Student: The target is an IrrE N-terminal-like domain-containing protein: MVTNNNVKNNVIPFLIAKEKGIEVLYVSFGKTPLGETVYFKDETLILLNDSLANKNKRYFVMAHELYHALEHLEMSAYYTNQRHGKGKYEREANLFAGHLMIKLYQDVFGFLPESVQVLKDSYGVPIDLKDDLISSTRRVNKQ

The starting minibinder is: MNIIIRFYRDEDGLLTVIVVGDADDPEDKRVYDEILEEAKKYADYQVIELDSGLLILAIWEKEEQ

Here is the predicted structure of the unmutated complex.
């Protein structure tokens, strides 16, 4: 495995959260949600369903919640203790997470992933992001 | 009072509730404790208290077998 330690610290979502002072907790609860971002008393928290512990999917879910946490921090000067419209940002969160997982894959392996299926297997990226991410996977010189 | 209560329902209709409150706010604590006592009677739950004074309560229904 070939890694770039400077880039690796910037692409691992759990380490990004640590650097930004975002607390991450695994919580025992039902099947849903898989992740939840909470802002309370100037703290930003990411709660992960503990069913994700030691599963590859934890990476995609964490990256998705990290988008919400970072977006909220950017807006916090005007909206302390306020919740924002979540449905508007879900597509943006999925795209952010997908691209972060591509960067993580490239940092770890030294080349772009062959397909979105590889990202699903490695980090839990949903297959339905295939059309959105295909231009960022390894190029195959085809029609 | 700053307590946050969020509700999630899966495709099977099973409910999850996440409660976040401030242990140093007496009204948050009162509401949190009331919800916790009801959860103890009828549901699975987990309680987390952070050093910062943040109270987290997760409550969920189990799948029936």

All structures and changes in binding discussed here are predicted, not measured.

The first variant combines Y8R and D22L. Binder Y8 rests against target T32 and P33 and hydrogen-bonds to E36, while binder D22 touches target F40 and forms a salt bridge with K41. Is binding preserved?

Tutor: No, it is predicted to be reduced, and no reliable pose emerges. Losing either the ring or the salt bridge could be responsible. The starting design remains the parent, the best design so far, on which substitutions are made.

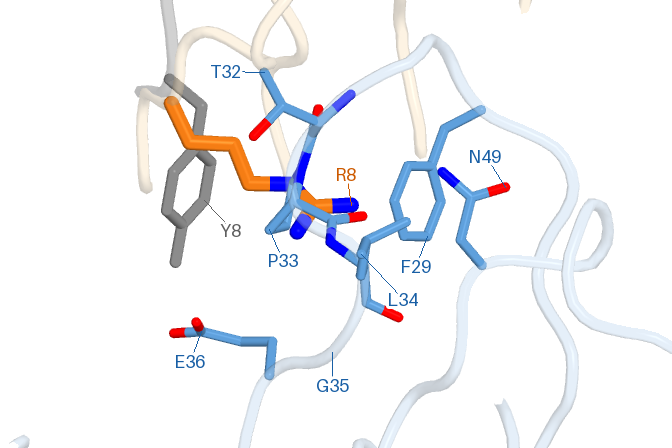
Y8R laid onto the parent's pose, with the old side chain gray, the new one orange and target residues, including T32, P33 and E36, blue. The close-ups each come from a single predicted structure, whose polar contacts are dashed; the text follows the consensus of the predictions, so the two can differ.

Student: Binder G21 only grazes target F40, while binder W60 lies against the target loop at S28, F29 and G30. Does G21F with W60A strengthen the binder's hold?

Tutor: No, predicted binding gets weaker, and the pose is uncertain. Alanine may be too short to reach the loop, or phenylalanine may crowd its surroundings; the effects cannot be separated.

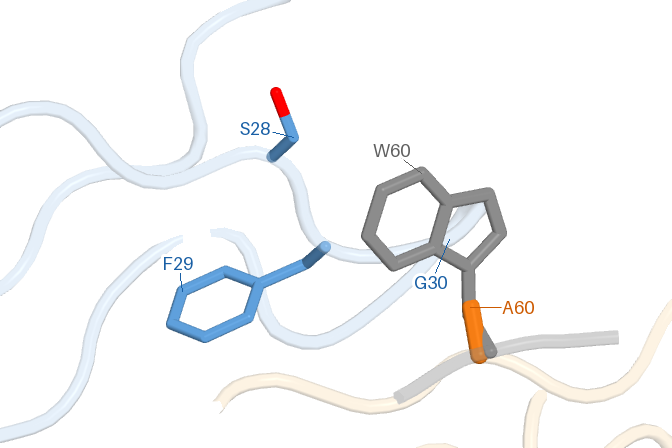
W60A beside target S28, F29 and G30.

Student: Binder E63, in a loop, forms a salt bridge with target K31. Is the E63K variant a poorer binder than the parent?

Tutor: No, it is modelled as equivalent. The lysine makes no lasting target contact, so this salt bridge appears dispensable.

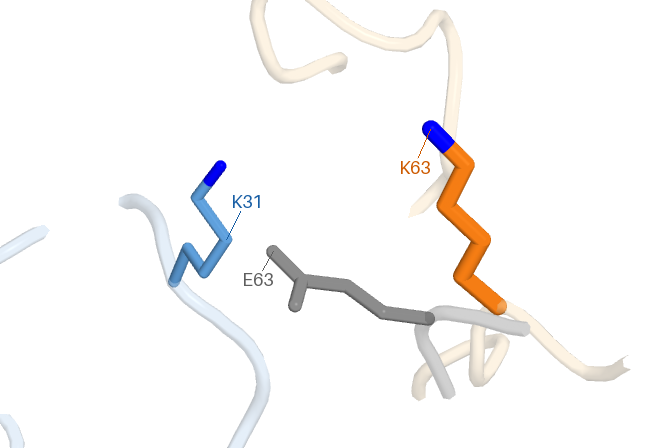
E63K beside target K31.

Student: Binder L14, on the second strand, has no stable contact with the target. Which binds more tightly, the L14K variant or the parent?

Tutor: Neither; they look equivalent in the predictions. Lysine does not engage the target either, which probably explains the tolerance.

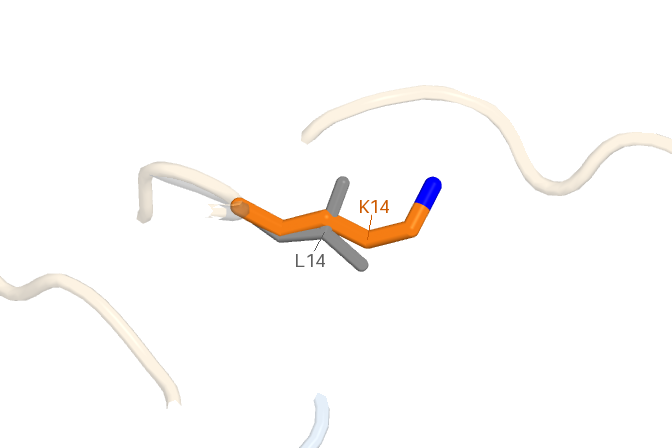
L14K with the parent laid onto the variant's pose and no target residue near enough to draw.

Student: Suppose D22L alone were introduced, replacing the second-strand aspartate that meets target F40 and K41. What would happen to binding?

Tutor: It would be expected to weaken. The variant has no dependable pose, but leucine cannot pair with the charge of target K41, so the lost salt bridge is a plausible cause.

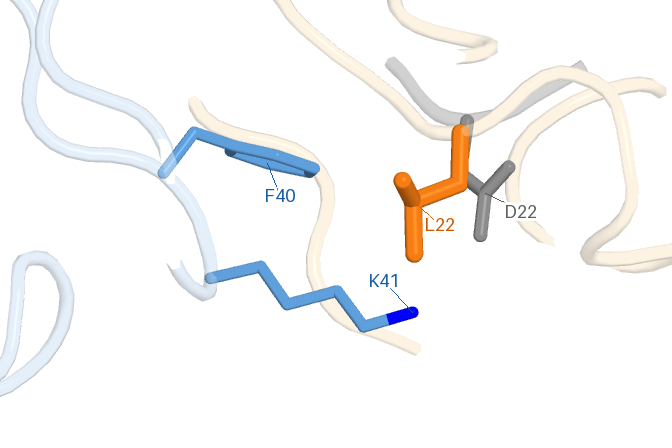
D22L beside target F40 and K41.

Student: Binder Q46, on the third strand, hydrogen-bonds to the backbone and side chain of target S28. Does Q46F hurt binding?

Tutor: No, computed binding is essentially unchanged. The ring lies against target V27 and S28, perhaps compensating for the hydrogen bonds. Elsewhere, binder D24 and S52 pick up target K41, while binder N2, I4 and V20 lose target F40. The substitution is not kept.

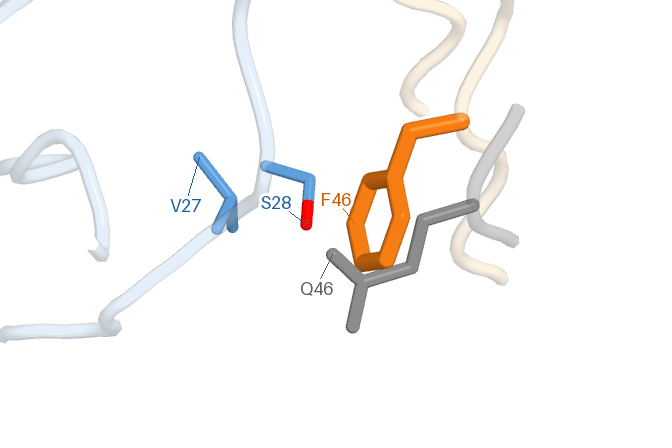
Q46F beside target V27 and S28.

Student: W60R replaces the fourth-strand tryptophan that covers target S28, F29 and G30. Is binding preserved in this variant?

Tutor: Preserved and greatly improved, by prediction, so it becomes the parent. Binder R60 hydrogen-bonds to the backbone of target F29; a long, flexible donor may suit this loop better than a rigid ring. Binder N2, Y8 and D10 gain contacts with target K41, F29 and G30, respectively. Meanwhile, binder R6 and Y8 lose their polar links to target E36, and binder T16 its hydrogen bond to target T32.

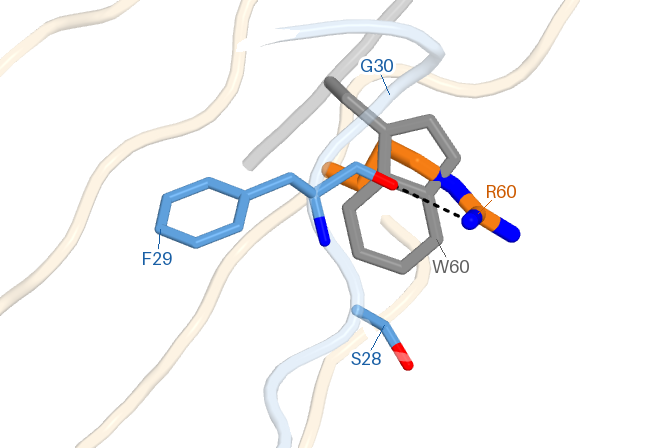
W60R beside target S28, F29 and G30.

Student: Binder G21, on the second strand, just brushes target F40. Does G21A strengthen the binder's hold?

Tutor: No, modelled binding stays roughly where it was, and the parent stands. Alanine hardly reaches target F40 either, so its methyl group seems to add little.

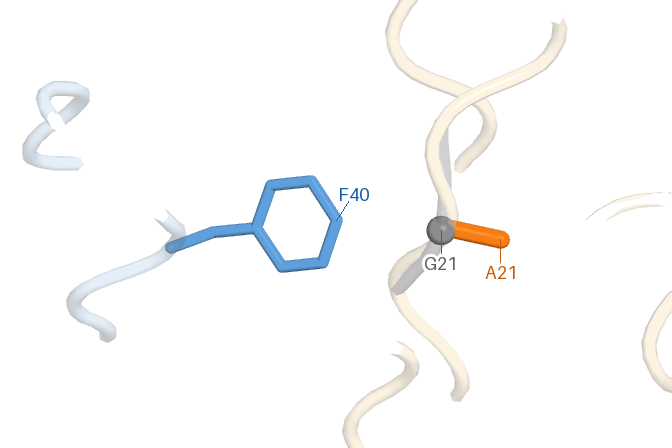
G21A beside target F40.

Student: Binder L54, on the fourth strand, nestles against target F40 and L45. Is the L54Y variant a poorer binder than the parent?

Tutor: Yes, it is predicted to be far poorer, with no trustworthy placement on the target. Tyrosine may be too large, or its hydroxyl too polar, for this hydrophobic patch.

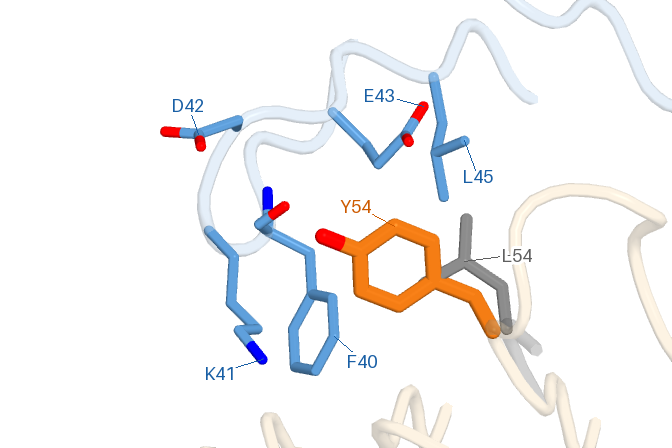
L54Y laid onto the parent's pose, near target F40, E43 and L45.

Student: Binder N2, in a loop, touches target F40 and K41. Which binds more tightly, the N2F variant or the parent?

Tutor: The parent, by a wide predicted margin. The variant finds no convincing pose. An aromatic partner for target F40 sounds attractive, but this position may need something small or polar.

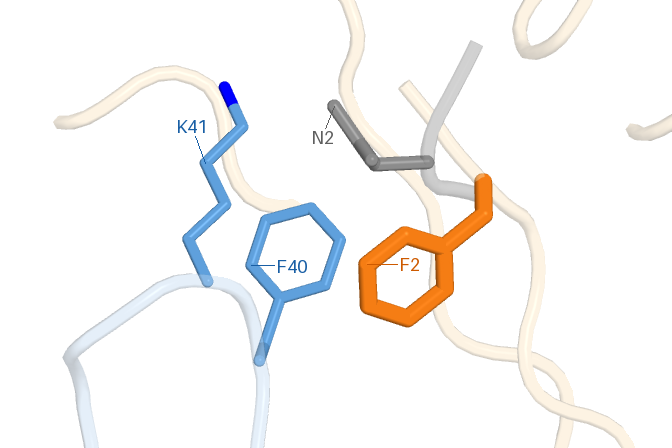
N2F beside target F40 and K41.

Student: Binder I4, on the first strand, also leans on target F40. Suppose I4D were introduced. What would happen to binding?

Tutor: It would be expected to weaken. The aspartate has no consistent target contact, and the pose shifts. Binder R6 gains target E36 and T37, but binder N2 loses target F40 and K41, and binder Y8 loses target F29. A charged group is probably a poor replacement for hydrophobic contact with an aromatic ring.

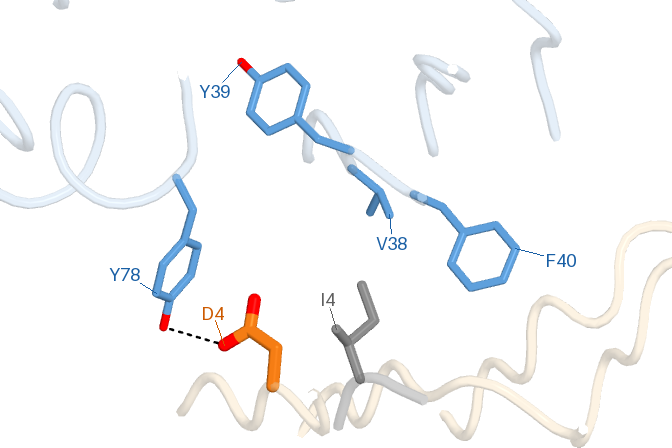
I4D near target V38, Y39 and F40.

Student: Binder D22 still touches target F40 and pairs with K41. Does D22Y hurt binding?

Tutor: Yes, it hurts predicted binding badly. Tyrosine contacts both target residues, and binder I18 gains target L47, but the salt bridge is gone. Together with D22L, this suggests that the negative charge matters more here than added surface.

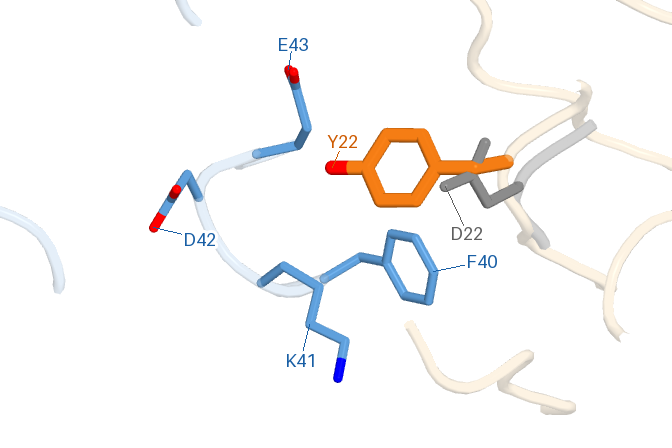
D22Y near target F40, K41, D42 and E43.

Student: Binder D12, in a loop, lies against target K31 and forms a salt bridge with it. Is binding preserved in the D12W variant?

Tutor: No, computed binding is sharply reduced. Tryptophan still touches target K31 but cannot complement its charge. This salt bridge seems to matter much more than the one binder E63 makes with the same lysine in the starting design.

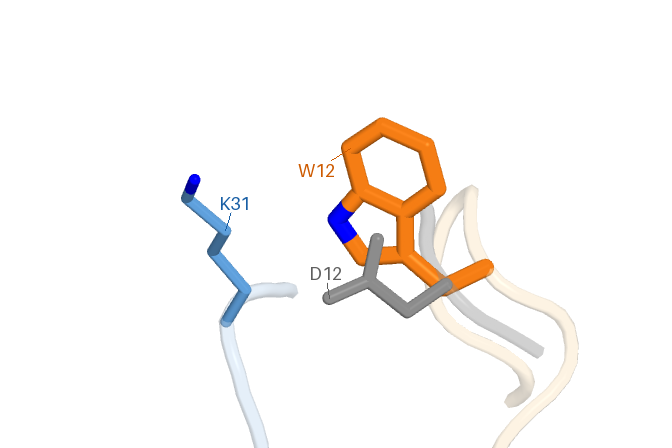
D12W beside target K31.

Student: Binder N2 contacts target F40 and K41, and binder Q46 now hydrogen-bonds to the backbone of target Y26 and S28. Does N2I with Q46V strengthen the binder's hold?

Tutor: No, predicted binding gets much weaker, and the pose is unresolved. Valine's side chain cannot make those hydrogen bonds, though Q46F is tolerated without them in the starting design. N2F casts suspicion on position 2, but either substitution could contribute.

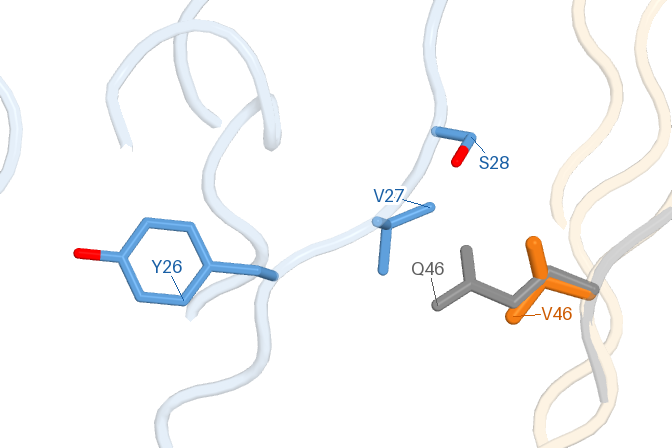
Q46V laid onto the parent's pose, near target Y26, V27 and S28.

Student: Another variant pairs N2I, beside target F40 and K41, with I48F, where the binder's third strand touches target L25. Is it a poorer binder than the parent?

Tutor: Yes, it is modelled as far poorer, again without a reliable pose. The ring might crowd the target strand. Still, every variant replacing binder N2 with a hydrophobic residue fares badly, so I48F cannot be singled out.

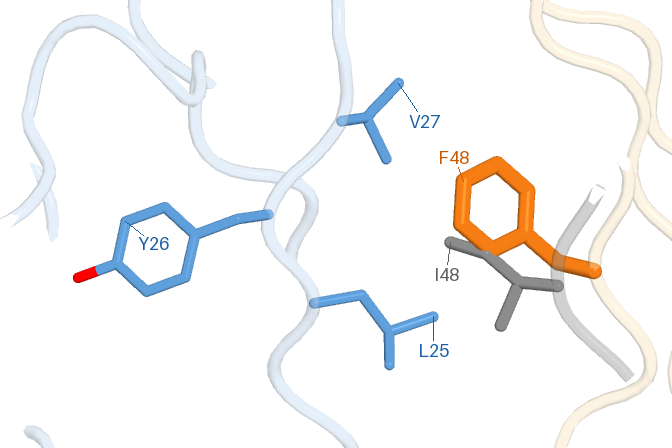
I48F laid onto the parent's pose, near target L25, Y26 and V27.

Student: Binder I18, on the second strand, sits against target F29. Which binds more tightly, the I18L variant or the parent?

Tutor: The I18L variant is predicted to, and it becomes the parent. Leucine keeps target F29 and also reaches L47, perhaps because it branches farther from the backbone. Binder R6 gains a salt bridge with target E36, and binder R6 and T16 hydrogen-bond to the backbone of target T37 and F29, respectively. Binder Y8 and D10 give up some contact with the target loop.

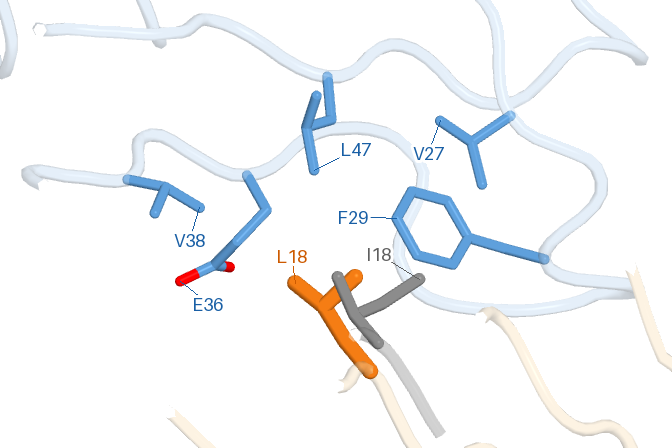
I18L near target V27, F29, V38 and L47.

Student: Binder D10, on the first strand, touches target K31 and T32, while binder L18 meets target F29 and L47. Suppose D10R and L18G were introduced together. What would happen to binding?

Tutor: It would be expected to weaken greatly. The binder adopts a different pose, with its R10 paired with target E43 and its G18 scarcely reaching target V27. Glycine may leave a hydrophobic gap, and arginine may be unwelcome near target K31, but neither effect is isolated.

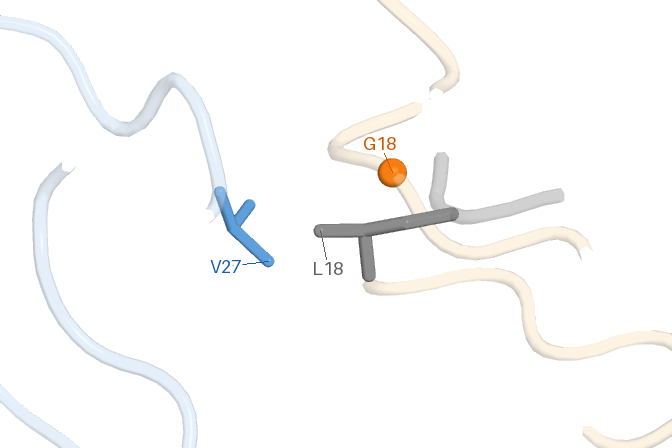
L18G near target V27, with the parent laid onto the variant's pose.

Student: Binder G21 skims target F40, and binder L54 rests on target F40 and L45. Does G21A with L54I hurt binding?

Tutor: No, the pair is predicted to help, and both are kept. Isoleucine retains target F40 and L45 and adds E43, while alanine still only grazes target F40. Since G21A alone changes little in an earlier parent, a better fit at position 54 is plausible, although L54I is never examined alone.

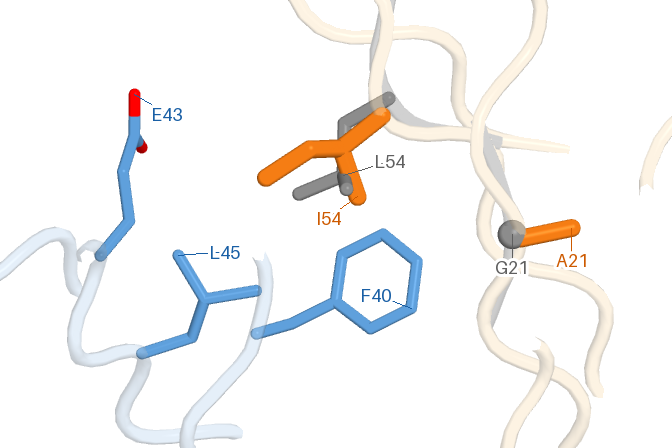
L54I and G21A near target F40, E43 and L45.

Student: Which design is best overall?

Tutor: The one carrying W60R, I18L, G21A and L54I. It is predicted to bind far better than the start, with a confidently modelled interface. Its sequence is: MNIIIRFYRDEDGLLTVLVVADADDPEDKRVYDEILEEAKKYADYQVIELDSGILILAIREKEEQ

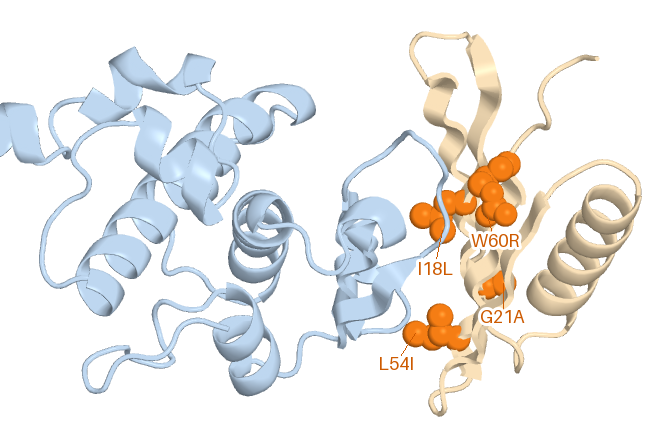
The final complex, with the target pale blue, the binder pale orange and the side chains from I18L, G21A, L54I and W60R as orange spheres.

Student: What does this target want from a binder?

Tutor: The predictions favor medium-sized aliphatic side chains against its hydrophobic surface: binder L18 on target F29 and L47, binder I54 on target F40 and L45, and binder I4 on target F40. Shape seems to count, since even exchanging isoleucine for leucine changes the outcome.

Around that surface, they favor polar partners: aspartates at binder positions 12 and 22 for target K31 and K41, arginine at binder position 60 for the target backbone around S28 and F29, and asparagine at binder position 2. Binder positions 14 and 63 tolerate lysine, and 46 tolerates phenylalanine, at least in the starting design.

They argue against trading either aspartate for a larger uncharged residue, making position 2 hydrophobic, putting an acid at position 4 or placing tyrosine at position 54.